Q: What is the target?

A: It is a sigma factor from Actinomycetes, possibly just one domain of the protein. The site is a mostly helical surface with an adjoining loop, where hydrophobic side chains lie among arginines. All structures and outcomes here are computed, and none is measured.

Q: The target sequence is: MAGSLQRPSEVRGGDSAAIRDESSRSLTDSDWQTHRAAVYGVAYRILGTVTEAEDVTQEVWLRVATVDISAVRDLRAWLVTLSARTSYN

The starting design, an 89-residue minibinder, is: QKKRGRKFSLREKKKRLRPIFEKLFEKAPALFLDPDEAAERGLPAAWSNYADDASLAAFVTLLEAVIDAWHDIDEVSDETLEELFKAVQ

Predicted starting complex, target first:
């Protein structure tokens, strides 16, 4: 597949005319369930109590539920970092 | 240095780690905790355009080390904290 890595820059010149605006997406419930434990775990290690870690986990969910994540390359890294930042504050 | 056992309060731990966390959050691609914040800082809205996989992995490793140092701060030497501070520069 080496020569067909979708030379994305080349695809713009095709008859498509770079009309791929359907890539917007939000975090699914499955994505959240996959990473919720990591979000909680980071918050707990910073804050030290179940109640505070649960509050941060809820806050992270609320912040990300409507965000366009189509460009996020590593969802776990992003969510863990957001958990850490939220716990720090 | 005082070796009379653990003396740092949670507040004092936060003060020692605060600049380390702040540098992490300033420099990291994962600080795109939402697109609006990234735009305000003049960073690309698309996460993948800013970080390659190696840079992202290094950031996550460093973030986890800082979280671990926070969790175990009473066992972490001042030298280790200084090393973490340098690593986030």
């Amino acid at each position: 597949m080496a020569g067909s890595l979708q030379r994305p820059s080349e695809v713009r010149g095709g008859d498509s005319a770079a009309i791929r605006d359907e890539s917007s997406r939000s975090l699914t419930d499955s994505d959240w369930q996959t990473h919720r434990a990591a979000v909680y775990g980071v918050a707990y290690r910073i804050l030290g109590t179940v109640t505070e870690a649960e509050d941060v986990t809820q806050e992270v969910w609320l912040r990300v539920a409507t965000v366009d994540i189509s460009a996020v390359r590593d969802l776990r890294a992003w969510l863990v970092t957001l958990s850490a930042r939220t716990s720090y504050n | 240095q005082k070796k009379r056992g653990r003396k740092f309060s949670l507040r004092e731990k936060k003060k020692r780690l605060r600049p380390i966390f702040e540098k992490l959050f300033e420099k990291a691609p994962a600080l795109f905790l939402d697109p609006d914040e990234a735009a305000e800082r003049g960073l690309p809205a698309a996460w993948s355009n800013y970080a390659d996989d190696a840079s992202l992995a290094a950031f996550v490793t460093l973030l986890e080390a800082v979280i671990d140092a926070w969790h175990d701060i009473d066992e972490v030497s001042d030298e280790t904290l200084e090393e973490l501070f340098k690593a986030v520069q």

How do they meet?

A: Binder helix 1 sits against target Y88, while helices 2 and 3 reach the target loop around V67 to R73. Binder helix 4 runs from target R73 past T81 to R45 and I46. Each variant is compared with the parent sequence, the best design so far.

Q: Binder P35, in helix 2, touches target V67. What does P35V do?

A: Predicted affinity is about the same, so the parent sequence stays. Valine keeps target V67 and also reaches R63 and L82, but the added contacts bring no evident benefit.

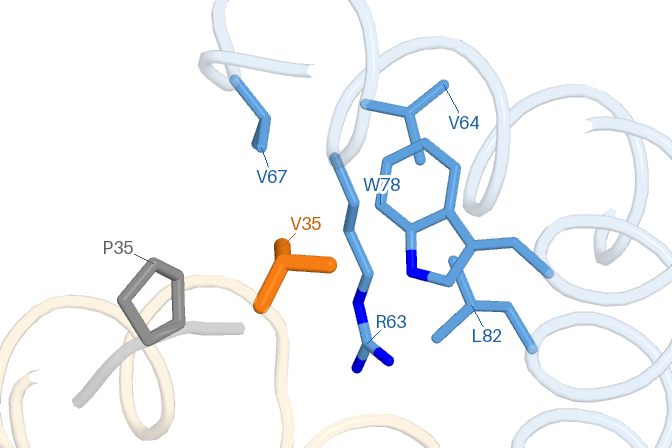
P35V near target R63, V67 and L82, with the old binder laid onto the new pose, the old side chain gray, the new one orange and target residues blue. Throughout, dashed lines are the polar contacts of just the one model drawn; the text follows the consensus of the predictions, so the two can differ.

Q: In binder helix 1, F21 rests against target Y88. What about F21D?

A: Predicted affinity is far lower, and the binder cannot be placed reliably. Aspartate probably suits this spot poorly because it replaces an aromatic surface with a charge that prefers water.

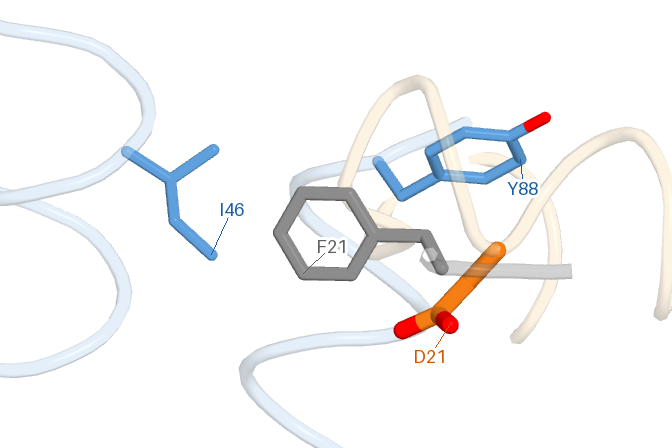
F21D laid onto the earlier pose, near target I46 and Y88.

Q: Binder L63, in helix 4, contacts target T81 and A84. How does L63Y fare?

A: It has much lower predicted affinity, with no dependable binding geometry. These small target residues let the helices approach closely, which may leave too little room for tyrosine.

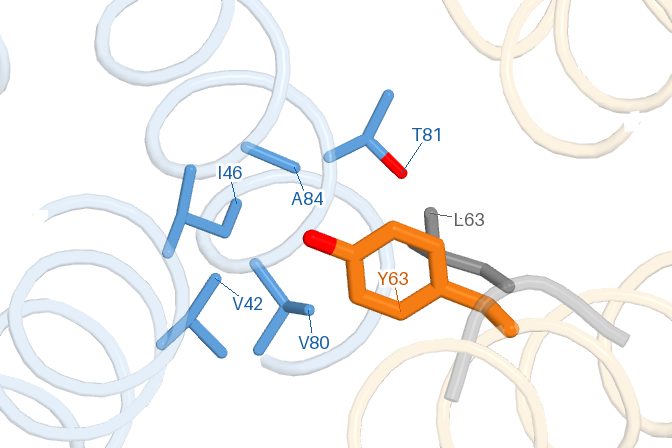
L63Y beside target V80, T81 and A84.

Q: Binder loop residue L33 only grazes target W78. What happens with L33P?

A: Predicted affinity is higher, and this variant becomes the parent sequence. Proline lies against target V72 and W78, and its backbone hydrogen-bonds to W78. Nearby, binder F32 gains contact with target A77, while binder P35 and D36 both reach target R63, the latter through a salt bridge. Binder L56 loses target D74. Proline restricts the backbone, so it may hold the loop in a shape that fits.

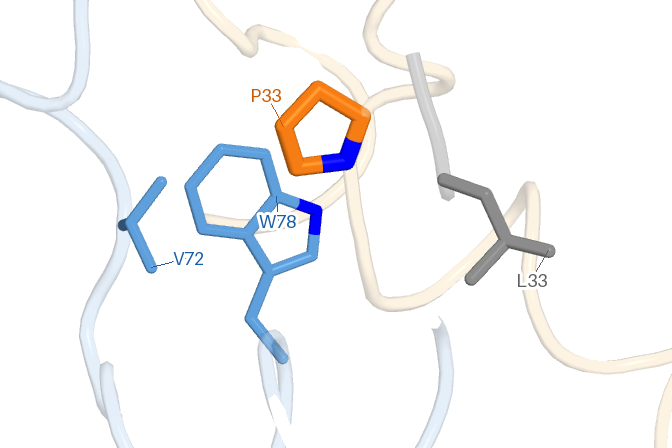
L33P near target V72 and W78, with the old binder laid onto the new pose.

Q: In binder helix 4, E64 forms a salt bridge with target R76, and I67 nestles against target V42, R45 and I46. What does E64M/I67P give?

A: Far lower predicted affinity, and no trustworthy model of the complex. Methionine cannot make the salt bridge, and proline tends to disrupt a helix. Either mutation could be responsible.

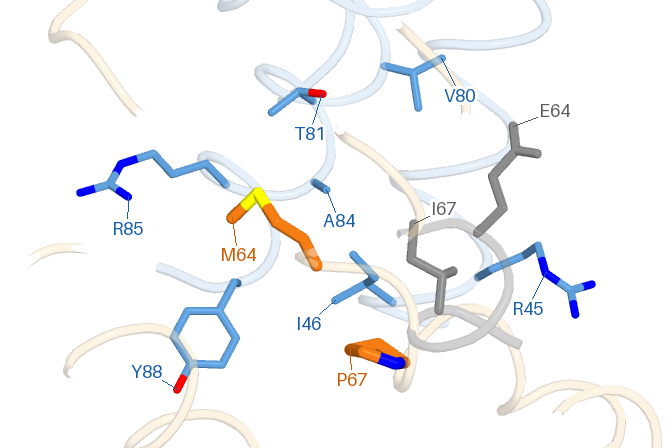
E64M/I67P laid onto the earlier pose, with target R45, I46, V80 and A84.

Q: Binder P44, in a loop, has no stable target contact, while F59 in helix 4 touches target T81. And P44D/F59L?

A: Predicted affinity is much lower, and the binder's placement is uncertain. Leucine may cover target T81 less well, or losing proline may loosen the loop, but the two effects cannot be separated.

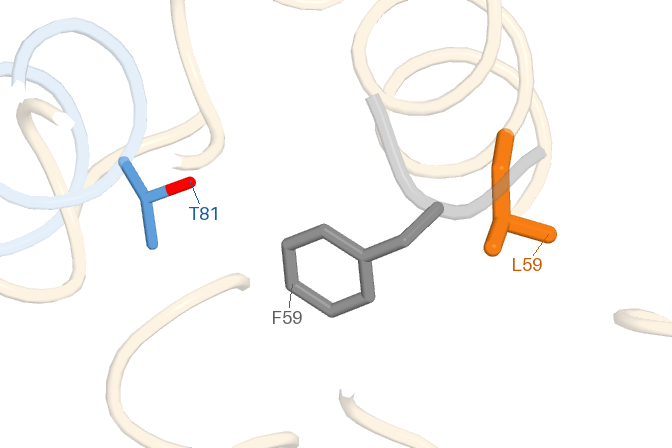
F59L laid onto the earlier pose, beside target T81.

Q: Binder N49, in helix 3, brushes target A71 and R73. What if it changes along with L63, the partner of target T81 and A84, in N49I/L63F?

A: The pair leaves predicted affinity far lower. The isoleucine contacts target A71, and the phenylalanine keeps T81 but not A84. Binder F59 loses target T81, and binder P35 trades target R63 for V67 and W78. A bulky ring may displace helix 4, though N49I could contribute.

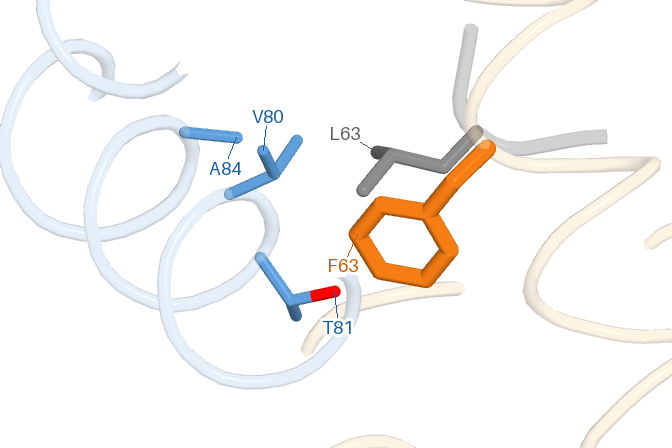
L63F beside target V80, T81 and A84.

Q: Binder V60, in helix 4, sits against target A77. How does V60W compare?

A: Its predicted affinity is lower. Tryptophan touches target A77 and V80, but binder A51 and L56 lose target R73, and the salt bridge from binder E64 to target R76 disappears. The large ring seems to gain local contact at its neighbors' expense.

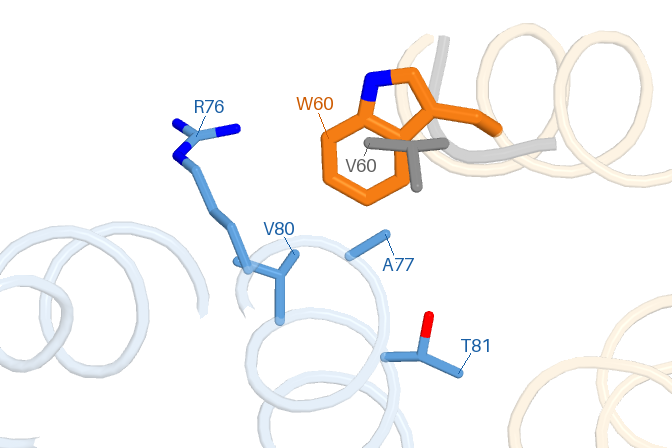
V60W among target R76, A77, V80 and T81.

Q: What about I67K, at the binder position that meets target V42, R45 and I46?

A: Predicted affinity is far lower, with no reliable bound arrangement. Lysine would bring a positive charge to a hydrophobic patch next to an arginine, which is probably unfavorable on both counts.

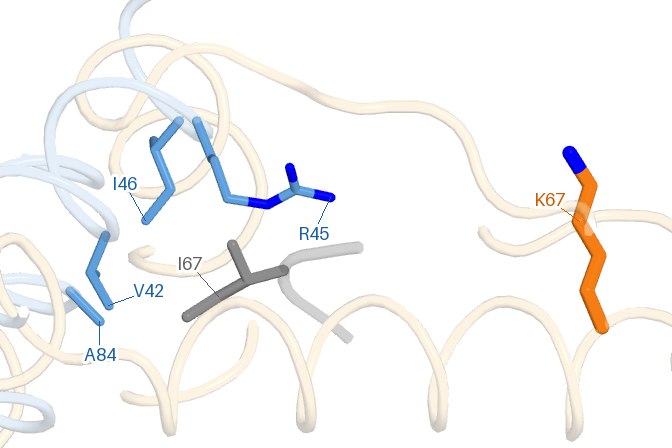
I67K laid onto the earlier pose, near target V42, R45 and I46.

Q: In the binder's loops, the backbone of A51 hydrogen-bonds to target R73, and D72 lightly touches target R45. What does A51V/D72P do?

A: It makes predicted affinity much lower and leaves the complex poorly defined. Both mutations narrow the backbone's options, so either might distort a loop flanking helix 4.

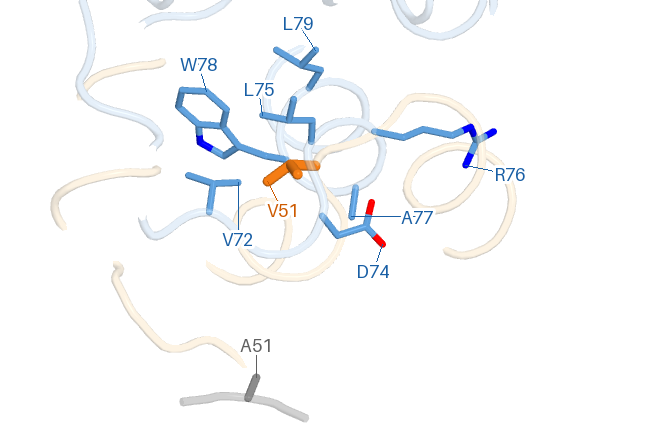
A51V laid onto the earlier pose, with target V72, D74, R76 and A77.

Q: Binder H71, at the end of helix 4, leans on target R45. What is the result of H71E?

A: Predicted affinity is far lower, and no convincing pose emerges. Glutamate might have been expected to pair with the arginine, so the contacts do not explain this result.

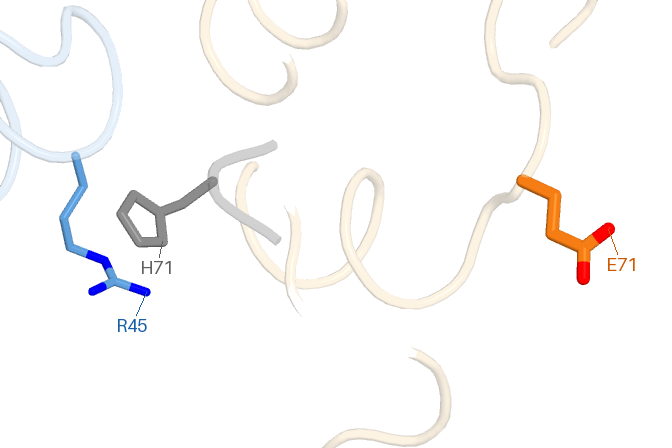
H71E laid onto the earlier pose, beside target R45.

Q: Back at binder L63, against target T81 and A84, how does L63N fare?

A: Much lower predicted affinity follows, without a settled placement. Asparagine is close to leucine in size but polar, which suggests that this position needs hydrophobic character as well as fit.

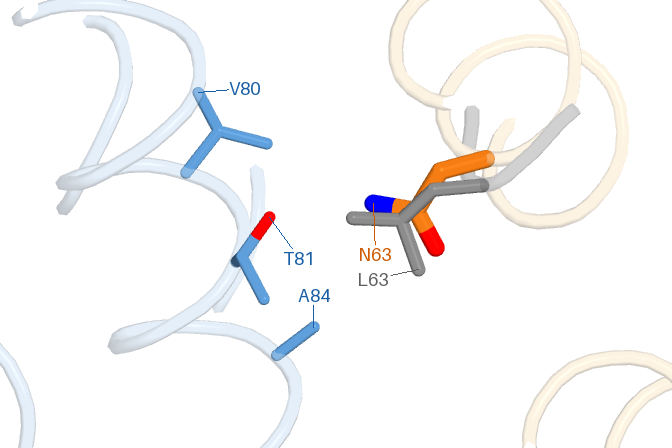
L63N beside target V80, T81 and A84.

Q: In the parent sequence, binder F21 now touches both target I46 and Y88. What about F21I?

A: Predicted affinity is lower. Isoleucine keeps target Y88 but loses I46, although binder D34 gains a salt bridge to target R85. The side chain remains hydrophobic but appears too short to span both partners.

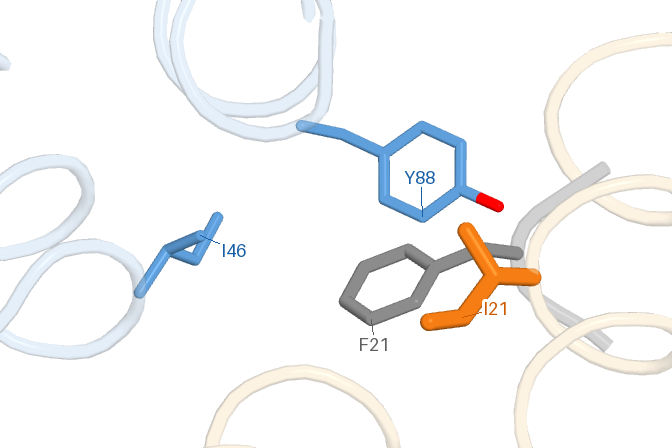
F21I near target I46 and Y88.

Q: Binder F21 spans target I46 and Y88, and F25, a turn along helix 1, contacts target A84, R85 and Y88. What happens with F21Y/F25Y?

A: This variant has far lower predicted affinity, and its docking is uncertain. Each ring gains only a hydroxyl, so one or both sites may lack the room or a hydrogen-bonding partner for it.

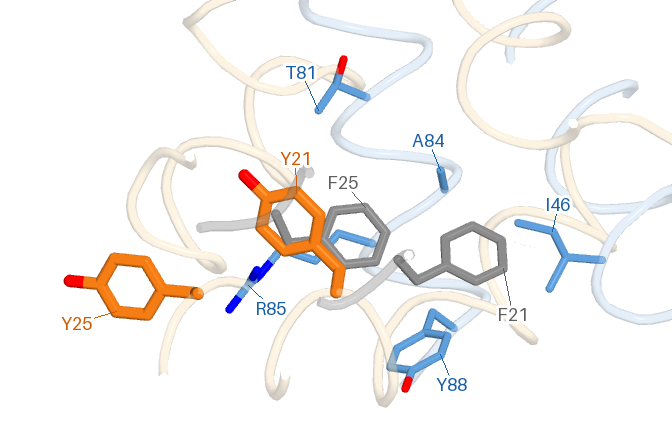
F21Y/F25Y laid onto the earlier pose, with target I46, A84, R85 and Y88.

Q: Binder A45, in helix 3, makes no lasting target contact, whereas L63 meets target T81 and A84. And A45G/L63S?

A: Predicted affinity is much lower, with no well-defined complex. Serine would remove hydrophobic packing at a position already seen to be sensitive, though glycine may also destabilize helix 3.

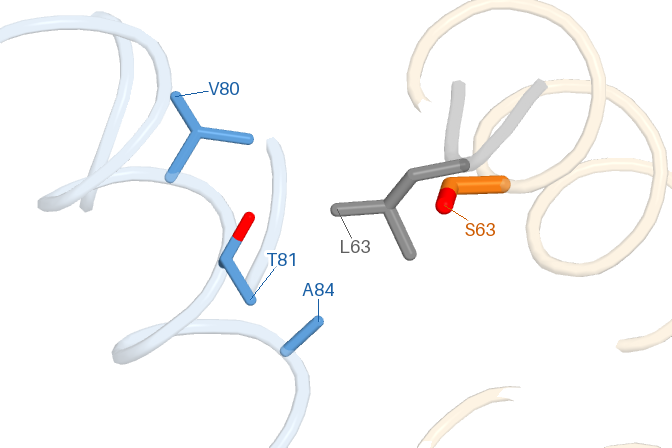
L63S beside target V80, T81 and A84.

Q: Binder A38, in helix 2, just reaches target V67, and L56, in helix 4, contacts target R73. What does A38L/L56I give?

A: Higher predicted affinity, so both mutations join L33P in the parent sequence. The leucine settles against target V67, the isoleucine touches target R73 and D74, and binder P35 gains target W78. Fuller packing around the target loop is a plausible reason, but neither mutation can be credited alone.

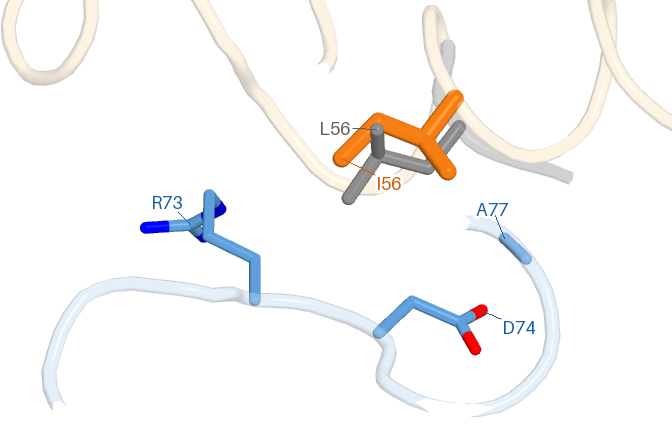
L56I near target R73, D74 and A77.

Q: Neither binder P29, in helix 1, nor Y50, in helix 3, touches the target consistently. How does P29D/Y50P compare?

A: Predicted affinity is essentially unchanged, and the parent sequence is kept. The aspartate forms a salt bridge with target R85, the proline has no regular contact, and binder F21 loses target I46. The gain and loss may offset each other.

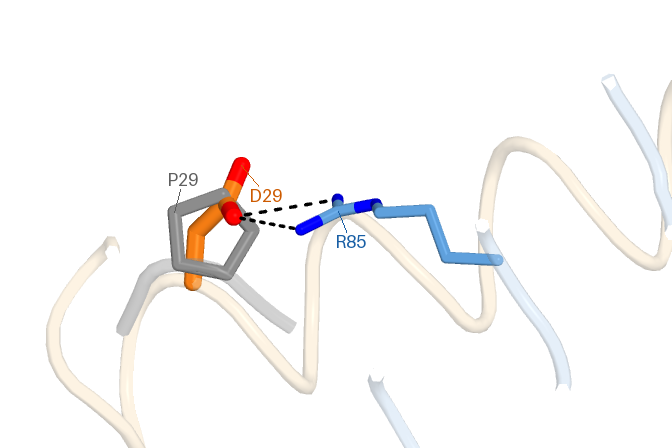
P29D beside target R85.

Q: With binder F21 against target I46 and Y88, and binder V60 against target A77, what does F21Y/V60N do?

A: Predicted affinity comes out lower. Tyrosine keeps target Y88 but loses I46, asparagine still touches target A77, and binder P33 loses its packing against target W78. Added polarity at either hydrophobic position could be the cause.

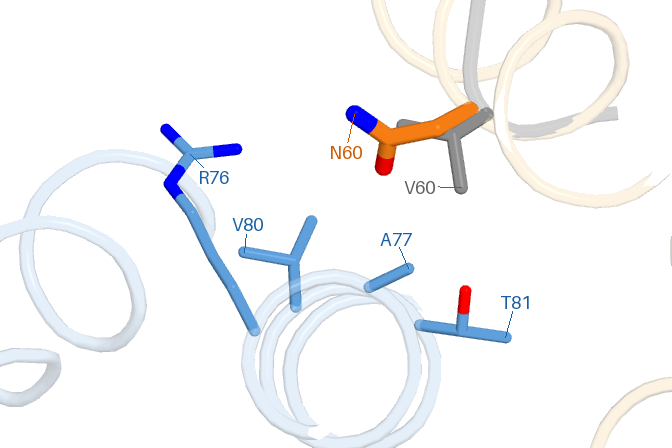
V60N among target R76, A77, V80 and T81.

Q: Which design is best overall?

A: The one carrying L33P/A38L/L56I. Its predicted affinity is far higher than the starting design's, and its interface is modelled with confidence.

Its sequence is: QKKRGRKFSLREKKKRLRPIFEKLFEKAPALFPDPDELAERGLPAAWSNYADDASIAAFVTLLEAVIDAWHDIDEVSDETLEELFKAVQ

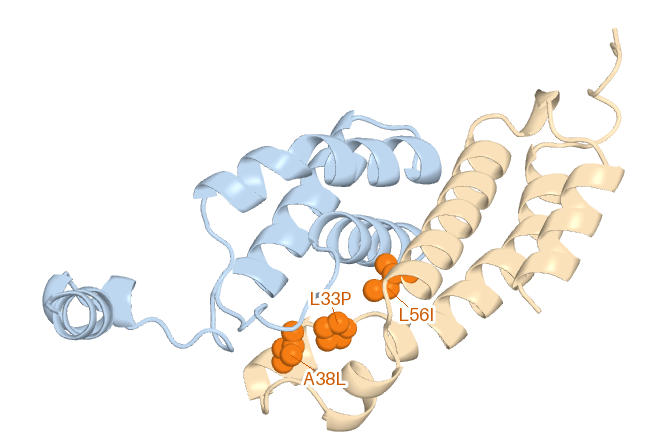
The final complex, with the target pale blue, the binder pale orange and the side chains of L33P/A38L/L56I as orange spheres.

Q: What does this target want from a binder?

A: The predictions favor closely fitted hydrophobic side chains along binder helix 4: valine at 60 against target A77, leucine at 63 against T81 and A84, and isoleucine at 67 against V42, R45 and I46. They also favor keeping binder F59 by target T81, H71 by target R45, and F21 and F25 around target Y88. Proline suits binder position 33, beside target V72 and W78, and binder L38 and I56 are favored as a pair along the target loop.

Around this core, the modelled interface pairs binder D34 and D36 with target R63, D53 with target R73, E64 with target R76, and D68 with target R45. Even so, adding an acid near an arginine does not reliably help, nor does simply adding contacts. The predictions argue against charge at binder positions 21 and 67, glutamate at 71, large rings at 60 and 63, and polar side chains at 63. Proline within helix 4 is probably best avoided too.